Designing a minibinder against a bacterial polymer-forming cytoskeletal protein

The binder covers a surface near the C-terminal end of the target, made of short strands and their connecting loops. This patch offers backbone groups for strand pairing, several hydrophobic side chains and a few charges. Every structure here, and every gain, loss or neutral effect, is a computational estimate rather than a measurement.

Target sequence: MANTTIGSSIVIEGEITSQEAVVVQGTVKGKIETSQSVFVENSATVEADVTGESVEVSGNVTGNVDAQTRVEIKAEGSMVGDVKSPRILIADGARYKGSIDMGQ

Starting binder, 63 residues: SKYPLLLTETDVYLVEIEDDGSMRWYKQPRSEVDLYYDSLPWQPAEDMPDFVRERAEAFLAAQ

Folding the sequences together gives this model.
Amino acid sequence: MANTTIGSSIVIEGEITSQEAVVVQGTVKGKIETSQSVFVENSATVEADVTGESVEVSGNVTGNVDAQTRVEIKAEGSMVGDVKSPRILIADGARYKGSIDMGQ
Amino acid sequence: SKYPLLLTETDVYLVEIEDDGSMRWYKQPRSEVDLYYDSLPWQPAEDMPDFVRERAEAFLAAQ
């Protein structure tokens, strides 16, 4: 099992490109792109455009999210930006501001 | 097509905005939101609450 974890004390400003799952616990500014899932954990701050197979938001995301299968904003999660995904789940308690595009 | 989405403590509102600026809207309870675009029971614009229309128009102005 392989994934890329950005630990809670790390600050990245740039582009992350991967073919593995990306787990964010720290700070990323710029862009995250992977062919697999992205997990933004509750300690994380992401100021980036995020592209993945699925994207799960438990922390803070500012930017646009593009997911091939689903985007889920968990109860502790907060997101500002546009979401493109065929399925969008927003848990009770989650905070979201933006627009959605479900691709028709 | 982008659909402005507005969350309140009790409800989720979704607005469909056509190329000609005409609007339709949809409302459901807030408790757990699981959205697939589908044949939603869209309501005509004249029944849209003022605060929802204001948000949709502000979204359009920002595009």
């Amino acid at each position: 099992m392989a994934n890329t974890t950005i630990g809670s004390s790390i600050v990245i400003e740039g582009e992350i490109t991967s073919q593995e799952a990306v787990v964010v616990q720290g700070t990323v500014k710029g862009k995250i792109e992977t062919s697999q899932s992205v997990f933004v954990e509750n300690s994380a701050t992401v100021e980036a455009d995020v592209t993945g197979e699925s994207v799960e938001v438990s922390g803070n995301v500012t930017g646009n999210v593009d997911a091939q299968t689903r985007v889920e904003i968990k109860a502790e999660g907060s997101m500002v930006g546009d979401v493109k995904s065929p399925r969008i789940l927003i848990a009770d308690g989650a905070r979201y501001k933006g627009s959605i595009d479900m691709g028709q | 097509s982008k659909y402005p989405l507005l969350l309140t403590e009790t409800d989720v509102y979704l607005v469909e905005i056509e190329d000609d600026g005409s609007m339709r809207w949809y409302k459901q309870p807030r408790s757990e939101v699981d959205l697939y675009y589908d044949s939603l029971p869209w309501q005509p614009a004249e029944d849209m609450p003022d605060f929802v229309r204001e948000r949709a128009e502000a979204f359009l102005a920002a595009q």

At the start, the binder's first strand pairs with target G98 and I100, while binder V33 and L35 form backbone hydrogen bonds with target I90 and I88. Binder K2 and D34 make salt bridges with target D82 and R87, respectively. Mutations always refer to the binder. Each variant is built from and compared with the incumbent, the best design so far, which is initially the starting binder.

What happens with P4L in the first strand, plus R30E and E32Q in a loop?

Prediction: The modelled interface deteriorates sharply, and the variant cannot be placed reliably on the target. In the incumbent, R30 hydrogen bonds to the backbone of target A91 and A94, while P4 and E32 only graze the surface. Glutamate cannot donate such bonds, a plausible cost, though the three mutations are not separated.

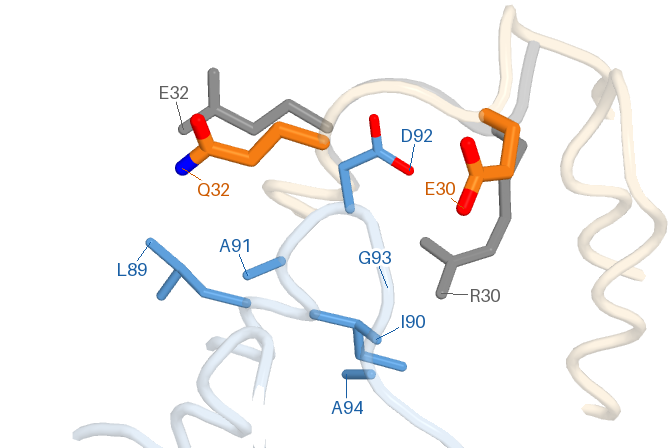
R30E and E32Q near target A91, D92 and A94, with old side chains gray, new ones orange and target residues blue. The close-ups each come from a single predicted structure, whose polar contacts are dashed; the discussion ignores those that don't recur across predictions.

How does the binder fare with L5W and L7E in the first strand and Y36D in the fourth?

Prediction: The combination is computed to be strongly unfavorable, leaving no dependable bound structure. L5 normally nestles against target I90, Y96 and I100, L7 against Y96, and Y36 against P86 and R87. A bulky tryptophan and a new charge may both fit the hydrophobic patch poorly.

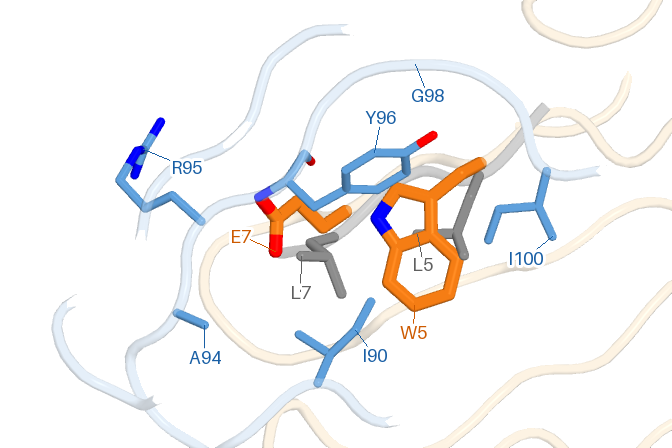
L5W and L7E beside target I90, Y96 and I100.

What about K2R, L14I and V33I, all chemically conservative?

Prediction: The modelled interface deteriorates greatly, and the binder's position becomes uncertain. The original residues supply the salt bridge to target D82 and hydrophobic contacts with I100 and I90, respectively. Charge and hydrophobicity are preserved, so side-chain shape may matter at one or more of these sites.

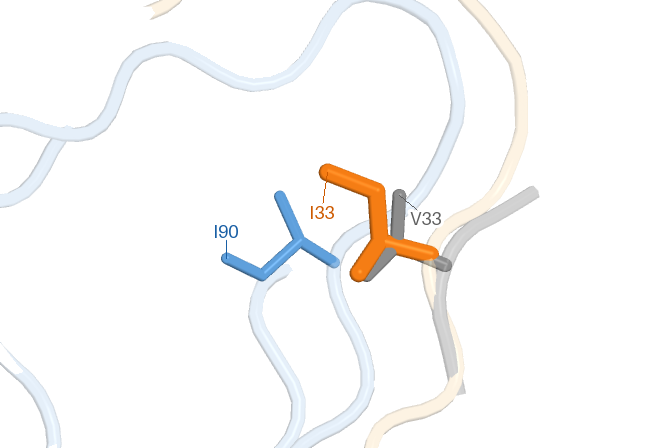
V33I beside target I90.

What does Y36D do alone?

Prediction: It is computed to be unfavorable, with no trustworthy placement of the binder. Aspartate could in principle pair with target R87, but it gives up the broad ring that rests on P86 and R87.

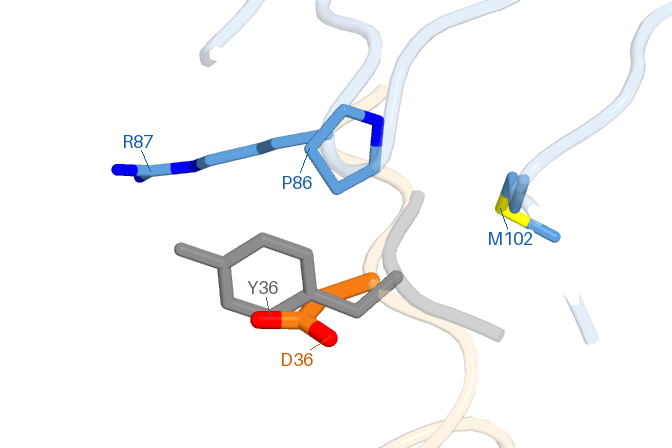
Y36D with target P86, R87 and M102.

How does the first strand respond to Y3L?

Prediction: The modelled interface is essentially unchanged, and the incumbent stays. Leucine loses tyrosine's side-chain contact with target I100 but keeps the backbone hydrogen bond to it, suggesting that the ring is dispensable.

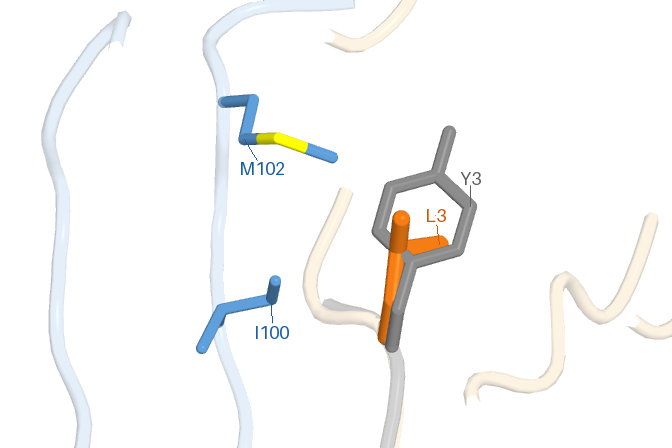
Y3L near target I100 and M102.

What follows from Y3M, together with W25Y in the third strand and Y37L in a loop?

Prediction: The modelled interface improves, and this variant becomes the incumbent. Flexible, hydrophobic M3 keeps both the backbone bond and the side-chain contact with target I100. Position 37 trades target M102 for Q104, binder L35 picks up M102, and K2 settles against D82. Position 25 has no lasting target contact either way. The gain belongs to the set as a whole.

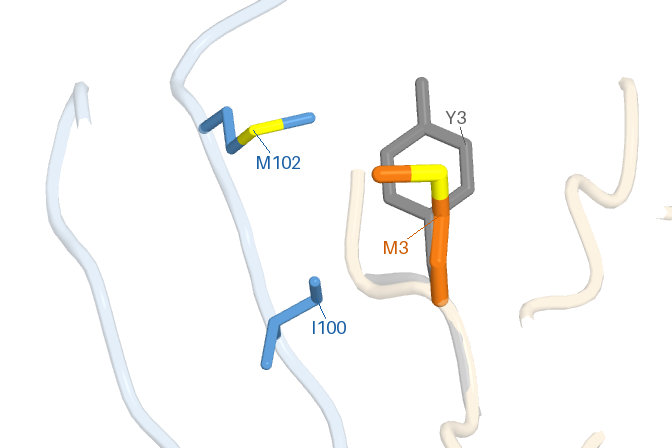
Y3M near target I100 and M102.

Does L7M in the first strand make a difference?

Prediction: Its computed effect is neutral, so it is not adopted. Methionine lies against target Y96 as leucine does, consistent with either hydrophobic chain serving here. Binder K2, M3 and L5 lose packing against target D82, I100 and I90, respectively, without evident cost.

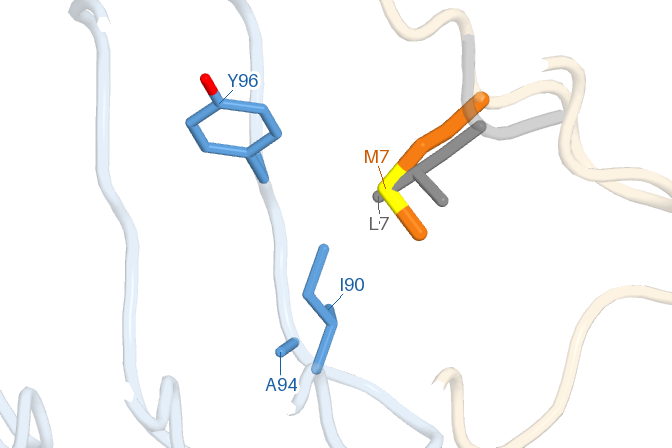
L7M with target I90, A94 and Y96.

What does Y36D do in the present incumbent?

Prediction: The modelled interface improves, and D36 is carried forward. The contacts do not explain why: position 36 loses its hold on target R87, and binder L35 loses its bond to I88 and its contact with M102. The same mutation is unfavorable in the starting binder, so its effect depends on the surrounding sequence.

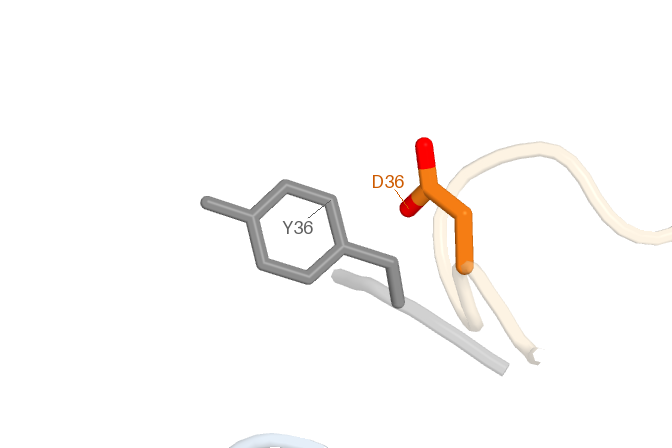
Y36D, with the old binder laid onto the new pose and no target residue near enough to draw.

How do L7M, the loop mutation Q43E and the helix mutation F59Y work together?

Prediction: They are computed to be highly unfavorable, and no reliable complex emerges. In the incumbent, L7 meets target Y96, F59 meets S99, and Q43 has no persistent target contact. L7M is neutral in an earlier background, which casts tentative suspicion on the other two.

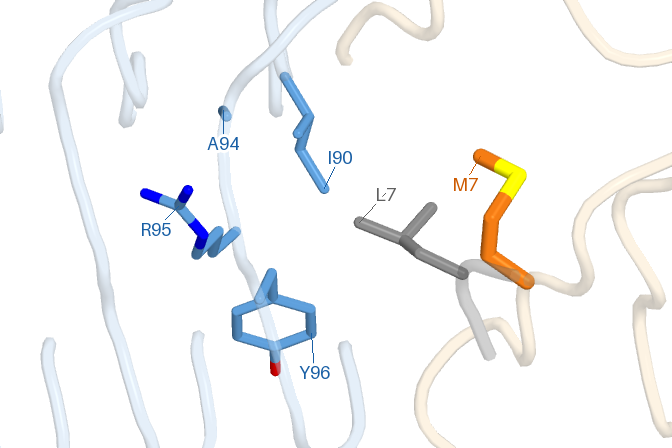
L7M near target I90, A94 and Y96, with the variant laid onto the earlier design's pose.

And if L7M and F59Y come with the loop mutation M48L?

Prediction: The modelled interface deteriorates markedly. M7 only brushes target I90, A94 and Y96, Y59 stays against S99, and position 48 remains without steady target contact. Binder L35 regains M102, but the helix residue R55 loses a hydrogen bond to the backbone of target G98. No single cause stands out.

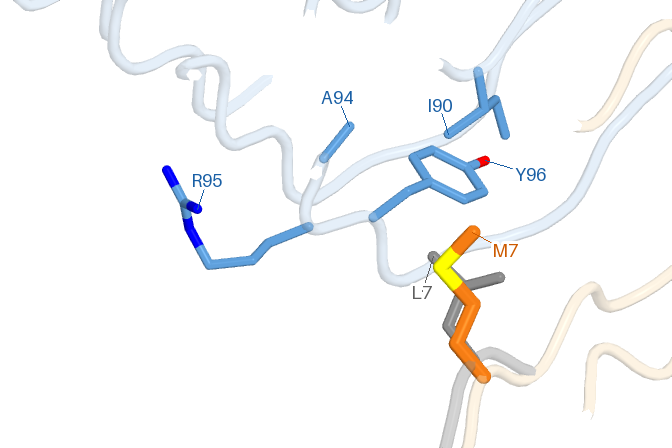
L7M beside target I90, A94, R95 and Y96.

What is the effect of L5A, R30D and R55L?

Prediction: The set is computed to be very unfavorable, with the binding arrangement unresolved. Alanine is probably too short to replace L5 against target I90, Y96 and I100. Neither aspartate nor leucine can donate the side-chain hydrogen bonds that R30 and R55 make to the backbone of target A94 and G98. Any of these losses could contribute.

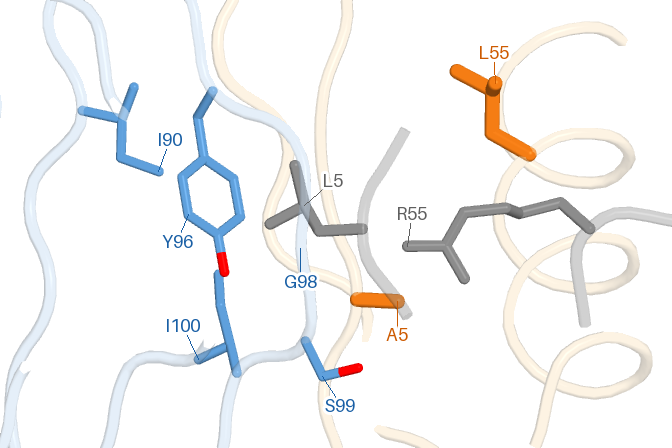
L5A and R55L with target I90, Y96, G98, S99 and I100.

What does F59Y do by itself?

Prediction: The modelled interface deteriorates severely. Tyrosine keeps the contact with target S99 and even adds a hydrogen bond to it. Binder M3 gains M102 and L35 recovers its bond to I88, while R55 loses its bond to G98. The hydroxyl may disturb how the helix sits, and an added hydrogen bond evidently does not guarantee a predicted gain.

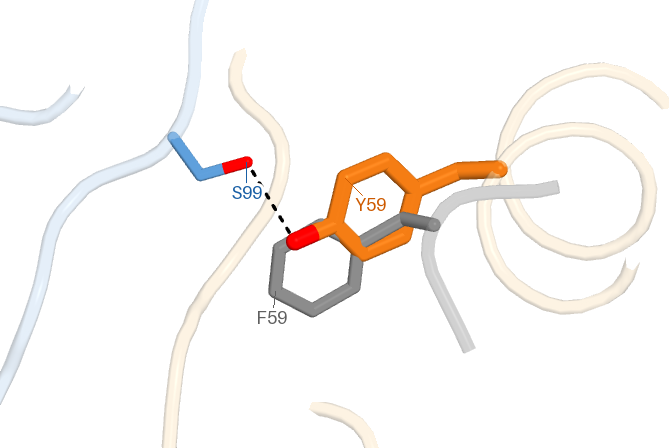
F59Y beside target S99.

And M48L by itself?

Prediction: It is computed to be strongly unfavorable. Neither side chain steadily touches the target, yet binder M3 loses packing against I100 and R55 loses its bond to G98, while L35 regains its bond to I88. An indirect effect through the binder's own fold is plausible.

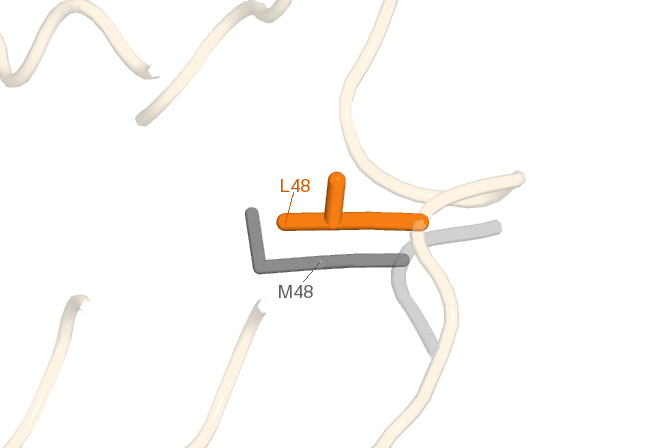
M48L, with no target residue near enough to draw.

What happens when L7M joins the loop mutations P41V and Q43E?

Prediction: The modelled interface improves, and all three enter the incumbent. M7 maintains the contact with target Y96, binder L35 gains M102, and L5 loses I90. Positions 41 and 43 make no sustained target contact before or after. They may act through the loop's conformation, but neither is tested alone.

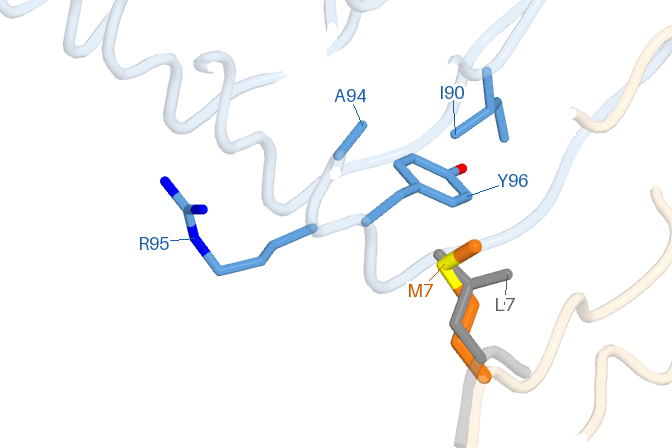
L7M near target I90, A94 and Y96.

How does Y26V in the third strand fare?

Prediction: It is computed to be favorable and is kept. Neither residue has a steady target contact, so the effect is presumably indirect. Binder R30 adds a hydrogen bond to the backbone of target A91, S31 settles against D92, and M3 shifts its packing from I100 to M102. L35 loses M102 and R55 loses its bond to G98, so that bond is unlikely to explain the earlier setbacks by itself.

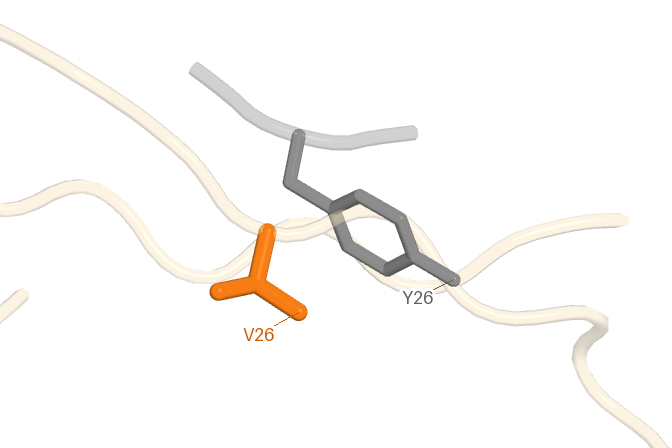
Y26V, with no target residue close enough to show.

What comes of M7Y, L35M and F59Q?

Prediction: The modelled interface deteriorates substantially. Y7 still meets target Y96, and M35 adds packing to its backbone bond with I88. Q59 swaps nonpolar contact with S99 for hydrogen bonds to S99 and the G98 backbone. Meanwhile, binder R30 loses its bonds to A91 and A94, which may outweigh the local additions.

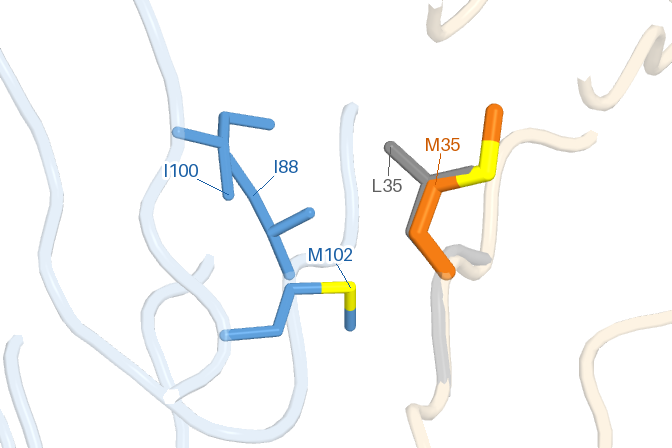
L35M with target I88, I100 and M102.

How does the fourth strand respond to L35N?

Prediction: The mutation is computed to be highly unfavorable, and the binder no longer docks convincingly. L35 forms a backbone hydrogen bond with target I88. Asparagine could keep that bond, but its polar side chain probably suits the hydrophobic surroundings poorly and is less inclined to form a strand.

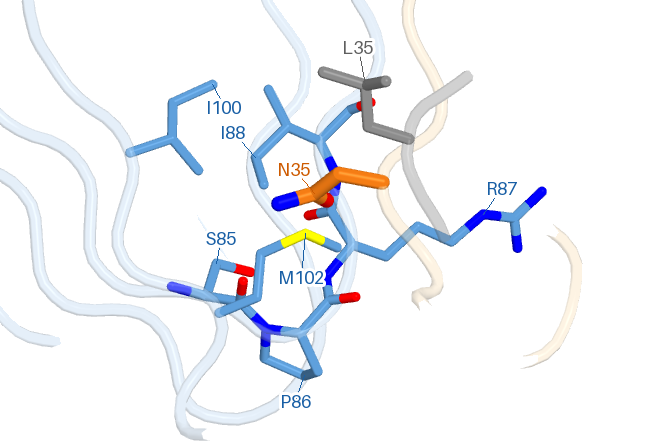
L35N near target I88, I100 and M102, with the variant laid onto the earlier design's pose.

What do P4G, R30M and F59L do together?

Prediction: The modelled interface deteriorates greatly. M30 rests against target D92 but cannot supply arginine's hydrogen bonds to A91 and A94. Positions 4 and 59 both lose touch with S99, binder K2 loses its salt bridge to D82, and S31 leaves D92. The losses are too widespread to assign to one mutation.

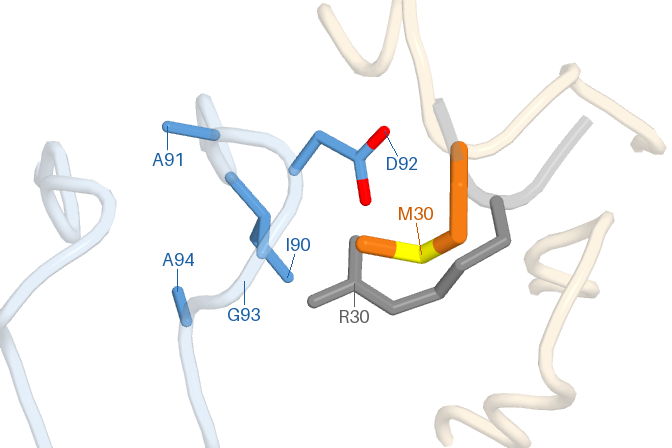
R30M beside target A91, D92, G93 and A94.

What about M3S and L5I in the first strand, with E16Y in the second?

Prediction: The combination is computed to be very unfavorable. S3 keeps the backbone bond to target I100 but loses packing against M102. I5 retains Y96 and I100, and Y16 firms up a faint contact with Q104. Binder S1, M7 and L35 also gain contacts, with D101, I90 and M102 respectively, so the contacts do not readily explain the decline.

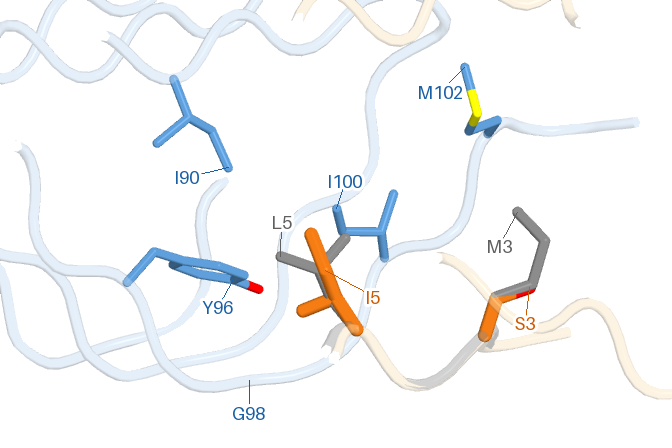
L5I and M3S with target I90, Y96, I100 and M102.

The best design overall is the incumbent established by Y26V. It carries Y3M, L7M, W25Y, Y26V, Y36D, Y37L, P41V and Q43E, and its interface is confidently modelled and predicted to be far better than the starting one.

Final binder: SKMPLLMTETDVYLVEIEDDGSMRYVKQPRSEVDLDLDSLVWEPAEDMPDFVRERAEAFLAAQ

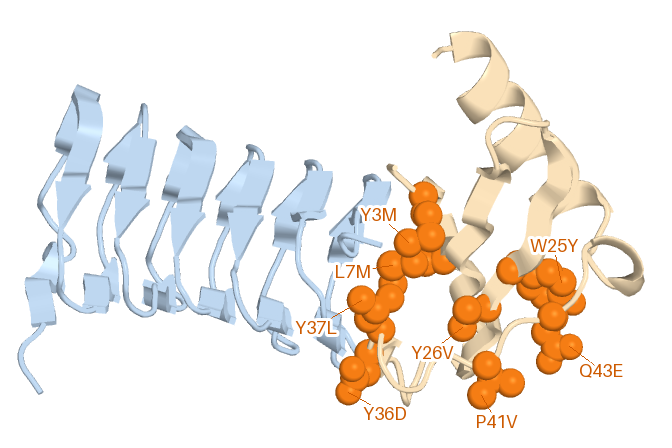
The final complex, with the target pale blue, the binder pale orange and side chains that differ from the start shown as orange spheres.

The predictions favor a binder that pairs its backbone with the target at both ends of the patch: M3 with target I100, and V33, L35 and L37 with target I90, I88 and P86. Medium-sized hydrophobic side chains cover the surface, with binder L5 and M7 on target Y96, L5 and L14 on I100, V33 on I90, and M3, L37 and L40 on M102. Leucine also serves at position 3 in the starting binder.

Around this core, the models favor binder K2 opposite target D82, a hydrogen-bond donor such as R30 facing the backbone of A91 and A94, and phenylalanine at 59 against S99. Binder D34 and D36 both form salt bridges with target R87 in the final design, although D36 helps only in some backgrounds.

The predictions argue against asparagine at 35, tyrosine at 59 and leucine at 48, each tested alone. Replacing L5 or R30 always fares badly too, though only alongside other mutations. Positions without direct target contact, such as 26 and 48, deserve as much care as those at the interface.